Biochemist: Which surface of the target does this binder cover?

Structural biologist: A patch of strands and loops on a bacterial acyltransferase, where aromatic and aliphatic side chains sit among polar ones. The binder is a nanobody. No binding measurements enter here; every structure and outcome is predicted.

Biochemist: The target reads: MILTGYHEYDGIYGEDRLKSTPSAPVVIKDGVWIASRAVILPGITIGKNSVVGAGSVVTNDVPDNTLVAGNPAKQLRKI

The starting nanobody, numbered sequentially rather than by an antibody scheme, reads: QVQLVESGGGLVQSGDSLRLSCTASGRLTDNYMLGWYRQAPGKRRELVADILTPTKITYADSVKGRFTISRDNTKDTVYLQMNSLKPEDTAVYYCNALDIERVEEYWGKGTQVTVSS

Predicted complex (target, then binder):
């Protein structure tokens, strides 16, 4: 899967050789539920079937089958 | 604050069915993840099933195909239908509600389910 703005793989586009700060895409895998007003920081991957609670600020990758919530979001339990 | 009350536990024989109910003191909205946990003597409390939406349901592997969780927000109630019960299902079953907006978790006092061979 190629994501815009972050996963411009060298095989499709030339790499940006400048030291600009490219955006880091958010990767949302299948079955994810993201509640309202959640904020997902750049470069974060949210694993399959995971749930992000309302108003959460996700600062680290979320493993598969995991409920996270809060600001900063913490893993509350496996689901 | 939400108070949860379980009912429907009891003593049954292996192979029987039992339906647990858990009624909330407040209105259960869609921002609550509802679940059933169980704890057998000497073991840690483990997830049995949880439900956020009709398409976001999780079951423990040990109960898949035998147990069904459902919710009825008009009655502020979550259910656990337990079919083909085994002695290994013997435990205290606890209702859980997690407000995923406020990150607040509520537990019932539990209801005993005992499955004899």

If I introduce D50F and E101R, does predicted binding go down?

Structural biologist: Yes, it drops, and no reliable pose emerges. The binder's Asp50, in CDR2, only grazes the target, but Glu101, in CDR3, forms a salt bridge with target Arg37. Arginine there would plausibly turn attraction into repulsion, though either mutation could be responsible.

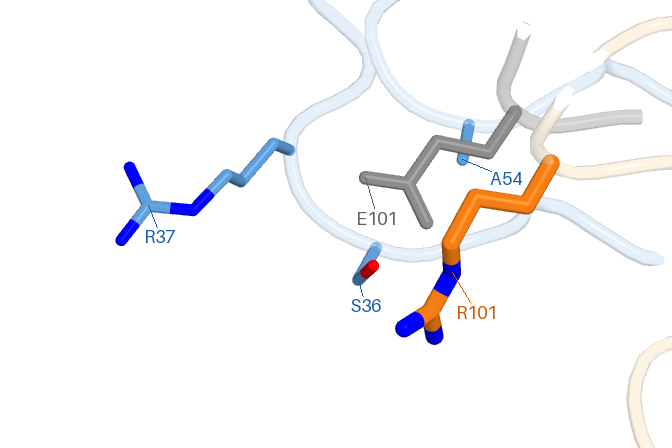
E101R near target Ser36, Arg37 and Ala54, with the old side chain gray, the new one orange and target residues blue. In every panel, a dashed line is a polar contact in that particular model; the text goes by what most predictions agree on, which may be fewer bonds.

Biochemist: Do D50K and E101F weaken or strengthen the grip?

Structural biologist: They weaken the predicted grip, leaving the pose uncertain. Phenylalanine cannot keep the salt bridge, and lysine may bring an unwelcome positive charge near target Arg77. The starting design remains the baseline.

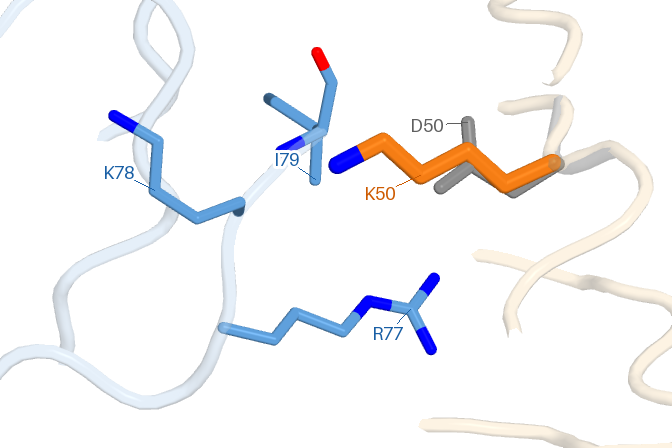
D50K laid onto the baseline pose, near target Arg77, Lys78 and Ile79.

Biochemist: Do I100T and E101D reduce affinity?

Structural biologist: Yes, predicted affinity decreases, again without a trustworthy pose. Binder Ile100, in CDR3, rests against target Gly53 and Leu67. Threonine offers less hydrophobic surface, while aspartate keeps the charge at 101 but may fall short of target Arg37.

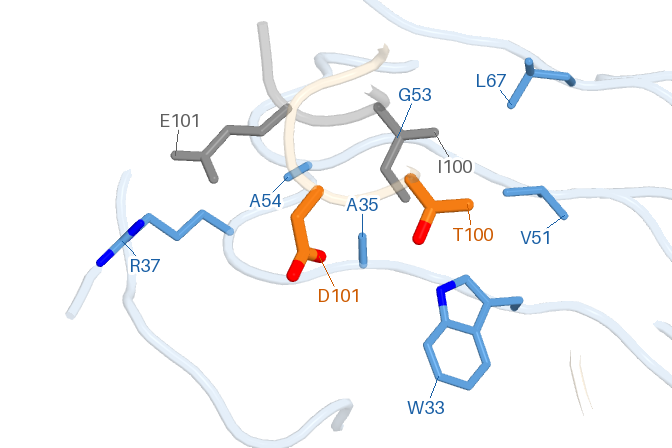
I100T and E101D, with target residues including Trp33, Arg37, Gly53 and Leu67.

Biochemist: True or false: L52K with K56S costs some binding.

Structural biologist: False; the variant gains predicted binding and becomes the baseline. In CDR2, Leu52 lies against target Trp33 and Val51, while Lys56 hydrogen-bonds to the backbone of target Gly31 and Asn49. The new Lys52 seems to combine those roles: its carbon chain keeps the packing, and it bonds to the Asn49 backbone. Ser56 hardly reaches the target.

The pose also shifts. Binder Thr58 leaves target Ile79 and hydrogen-bonds to Asn49, while binder Met33 gains packing on target Trp33, and binder Leu47 on Ile79. Neither mutation can take sole credit.

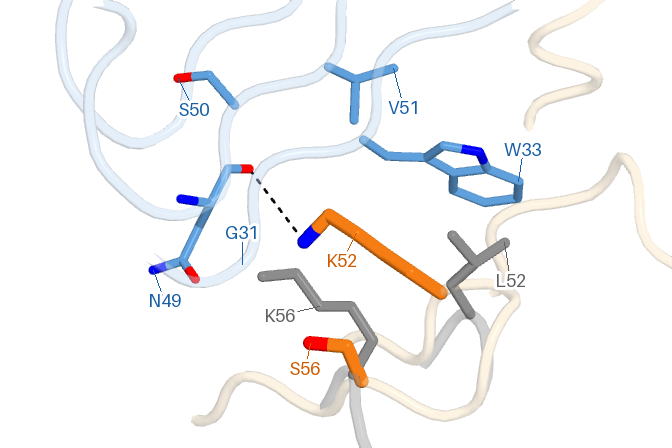
L52K and K56S, with the old binder laid onto the new pose, near target Gly31, Trp33, Asn49 and Val51.

Biochemist: I only want variants that improve binding. Does M33I with E105D qualify?

Structural biologist: It doesn't; predicted binding is about flat, so the baseline stays. Binder Met33, in CDR1, spans target Trp33, Val51 and Ile79, and the shorter isoleucine misses Ile79. In CDR3, Asp105 keeps the glutamate's salt bridge to target Arg77 without its packing. Binder Lys52 picks up Ile79, but hydrogen bonds to target Asn49 and Arg77 disappear.

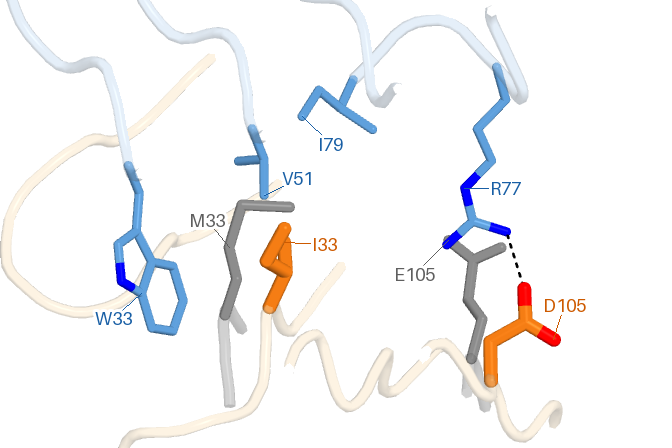
M33I and E105D, with target Trp33, Val51, Arg77 and Ile79.

Biochemist: If I introduce K52L and I100L, does binding fall?

Structural biologist: Yes, the prediction drops sharply, with no dependable pose. Leucine lacks the amine that lets Lys52 bond to the target's backbone. Binder Ile100 now sits against target Trp33, Ala35 and Val51, with a backbone hydrogen bond to Ala54, and leucine's different branching might disturb that fit.

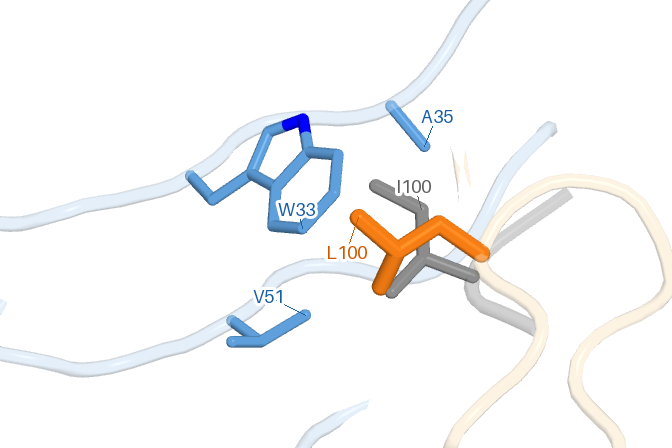
I100L laid onto the baseline pose, near target Trp33, Ala35 and Val51.

Biochemist: Do D30F and K52W loosen or tighten the hold?

Structural biologist: They loosen it greatly in the prediction, and the pose is unresolved. Binder Asp30, in CDR1, merely brushes target Trp33. The likelier cause is the rigid tryptophan replacing a slender lysine beside target Trp33 and Val51, though the variant doesn't isolate it.

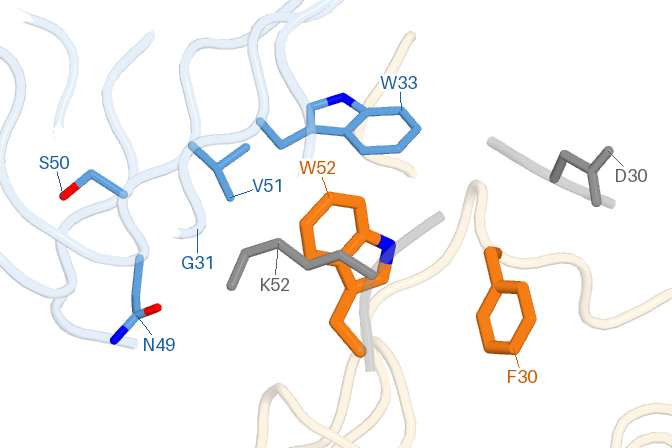
K52W and D30F, with target residues including Gly31, Trp33, Asn49 and Val51.

Biochemist: Do T58N and I100T lower affinity?

Structural biologist: No, predicted affinity increases, and both enter the baseline. Asn58, in CDR2, packs against and hydrogen-bonds to target Asn49, as threonine does. Thr100 keeps target Trp33 and the backbone bond to Ala54, but releases Ala35 and Val51. Binder Lys52 moves toward target Gly31, losing Val51 and its bond to Asn49, and binder Asn96 loses its bond to target Arg77.

These contacts don't explain the gain. I100T also appears in an earlier, poorer variant, so its partner mutation or the pose probably matters.

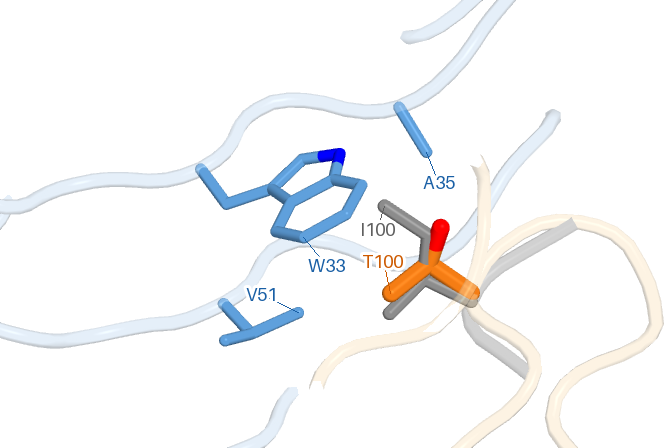
I100T beside target Trp33, Ala35 and Val51.

Biochemist: True or false: Y32K with E105D sacrifices some binding.

Structural biologist: False; predicted binding rises, making this the baseline. Binder residue 32, in CDR1, only skims target Trp33 either way. Asp105 again keeps the salt bridge to target Arg77 and sheds the packing. The gains are at binder Thr100, which now hydrogen-bonds to target Trp33 and packs against Val51, suggesting an indirect settling of CDR3. Threonine suits that spot, offering both a hydroxyl and a methyl.

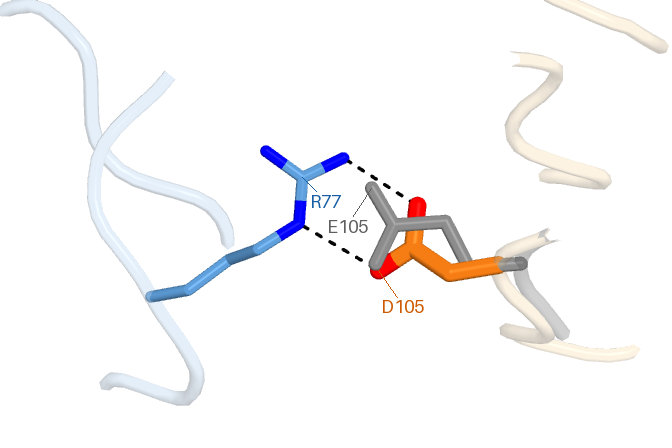
E105D beside target Arg77.

Biochemist: Does M33I with N58T qualify as an improvement?

Structural biologist: It doesn't; computed binding is essentially level, and the baseline stands. Isoleucine again keeps target Trp33 and Val51 but misses Ile79, and Thr58 holds target Asn49 much as asparagine does. Binder Thr100 slips off Val51. Both swaps appear tolerated.

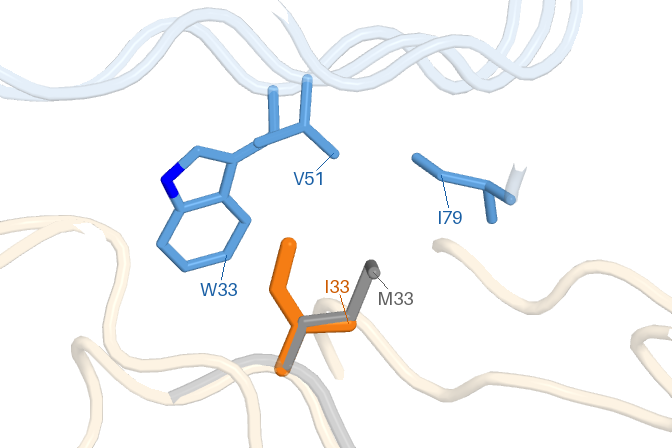
M33I near target Trp33, Val51 and Ile79.

Biochemist: If I introduce D30N and D105E, does binding go down?

Structural biologist: Yes, it is predicted to drop. Binder residue 30 stays at the fringe of target Trp33, and Glu105 keeps the salt bridge and even regains packing on target Arg77. The contacts don't account for the decline. Either the lost charge at 30 or the longer acid at 105 could matter.

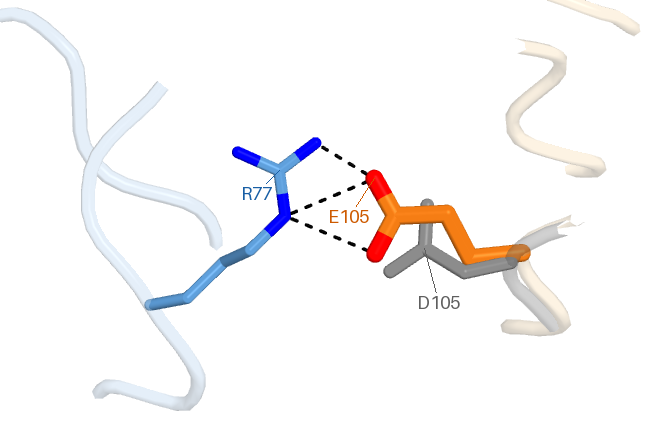
D105E beside target Arg77.

Biochemist: Do K52L and V103L weaken or strengthen the grip?

Structural biologist: They weaken the modelled grip severely, leaving no credible pose. Lys52 now lies along target Gly31 and Trp33 and bonds to the Gly31 backbone, which leucine's side chain cannot do. Val103, in CDR3, meets target Gly53 and Ala69, small residues that allow a close approach, so a larger side chain may crowd them.

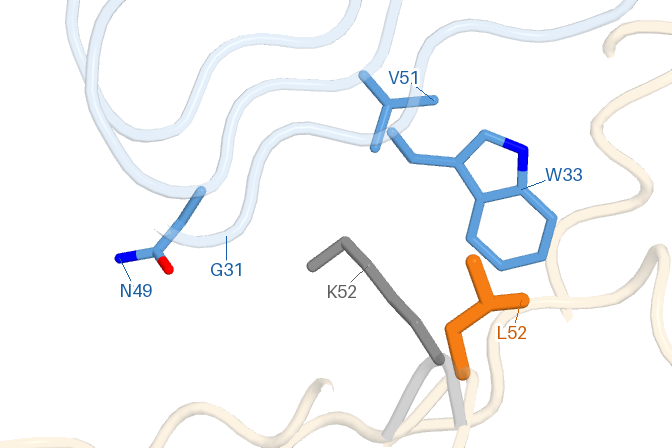
K52L laid onto the baseline pose, near target Gly31, Trp33, Asn49 and Val51.

Biochemist: Do K52E and V103I reduce affinity?

Structural biologist: Yes, expected affinity falls steeply, and the binder cannot be placed reliably. Glutamate is long and polar, but cannot donate a hydrogen bond to a backbone carbonyl as lysine can. Isoleucine keeps valine's branching but adds bulk. Both changes at 103 accompany the loss of Lys52, so their own cost is unknown.

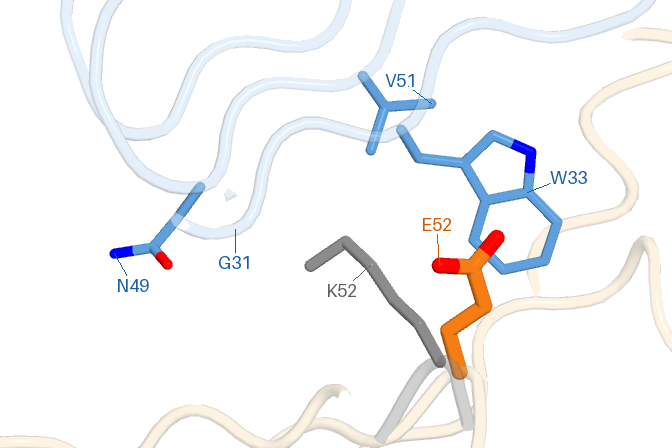
K52E laid onto the baseline pose, near target Gly31, Trp33, Asn49 and Val51.

Biochemist: True or false: N58Q with E101D costs binding.

Structural biologist: True; much of the predicted binding is lost. Gln58 keeps target Asn49 and even adds a hydrogen bond to Asn65. Glu101, in this baseline, packs against target Ser36 and hydrogen-bonds to its side chain and backbone. Asp101 loses all that, only grazing Ala35 and Ala54, so its shorter reach is the likelier problem. Framework Tyr37 also loses its packing on target Ile79.

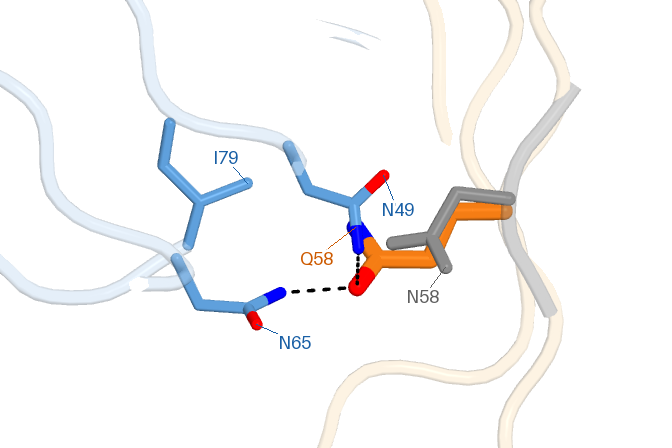
N58Q near target Asn49, Asn65 and Ile79.

Biochemist: Does N31F with D105E count as a gain?

Structural biologist: It doesn't; predicted binding goes far down, with no convincing pose. Binder Asn31 scarcely meets target Trp33, and glutamate at 105 pairs with target Arg77 in other variants. The phenylalanine might disturb CDR1, but the contacts leave that open.

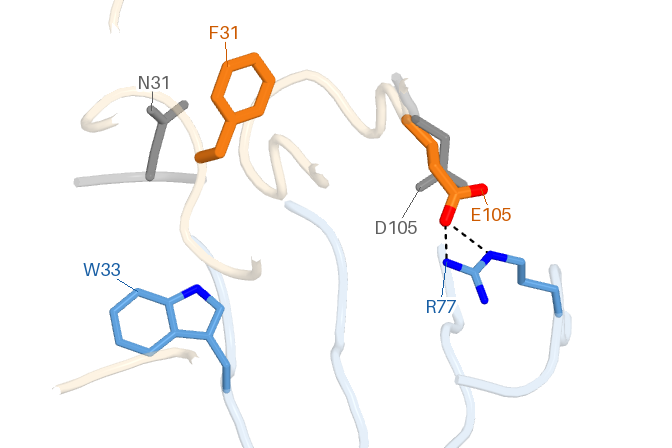
D105E and N31F, with target Trp33 and Arg77.

Biochemist: If I introduce D30P and N96R, does binding decline?

Structural biologist: Yes, the prediction drops heavily and gives no firm pose. Binder Asn96, in CDR3, hydrogen-bonds to target Arg77 in this baseline, so arginine there probably brings crowding and charge repulsion. Proline at the peripheral position 30 could also bend CDR1.

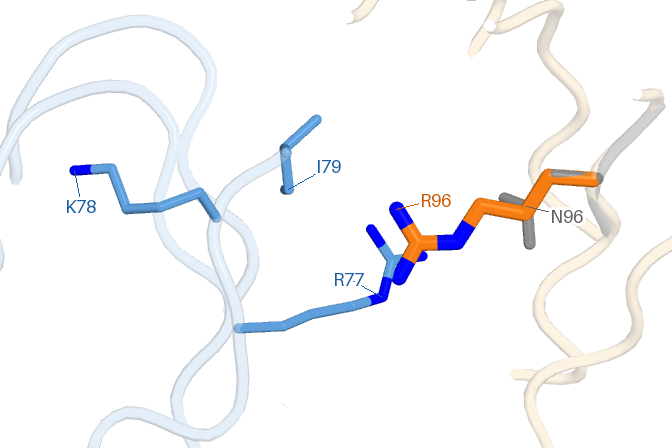
N96R laid onto the baseline pose, near target Arg77, Lys78 and Ile79.

Biochemist: Which design comes out best overall?

Structural biologist: The one carrying Y32K, L52K, K56S, T58N, I100T and E105D. It is predicted to bind far better than the start, though confidence in its interface is only moderate.

Its sequence is: QVQLVESGGGLVQSGDSLRLSCTASGRLTDNKMLGWYRQAPGKRRELVADIKTPTSINYADSVKGRFTISRDNTKDTVYLQMNSLKPEDTAVYYCNALDTERVEDYWGKGTQVTVSS

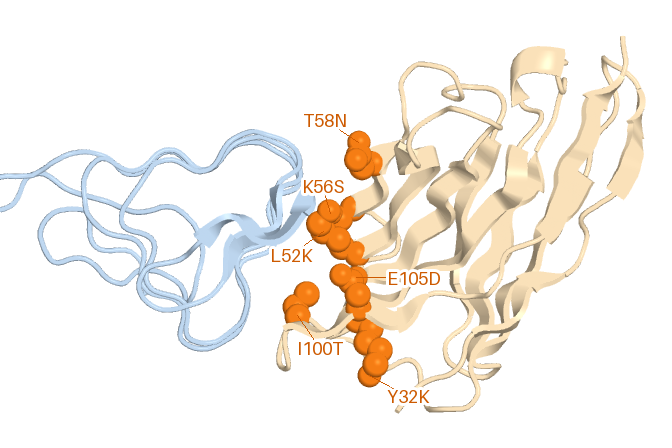
The final complex, target pale blue and binder pale orange, with side chains that differ from the start as orange spheres.

Biochemist: What does this target want from a binder?

Structural biologist: The predictions favor hydrophobic cover with polar side chains of the right length around it. Binder Met33, Leu47 and Leu98 together cover target Trp33, Val51, Leu67 and Ile79, and isoleucine is tolerated at 33. Lysine at 52 supplies packing on Trp33 and a bond to the target's backbone, while asparagine or threonine at 58 engages target Asn49.

In CDR3, they favor threonine at 100 beside target Trp33, glutamate at 101 to reach target Ser36, and a compact valine at 103 against target Gly53 and Ala69. Target Arg77 is held by binder Tyr37, Asn96 and an acid at 105, perhaps best aspartate.

They disfavor variants that replace Lys52, shorten or replace Glu101, bring positive charge toward the target's arginines, or put phenylalanine or proline at binder position 30 or phenylalanine at 31. Because the mutations come in pairs, each of these preferences is an inference.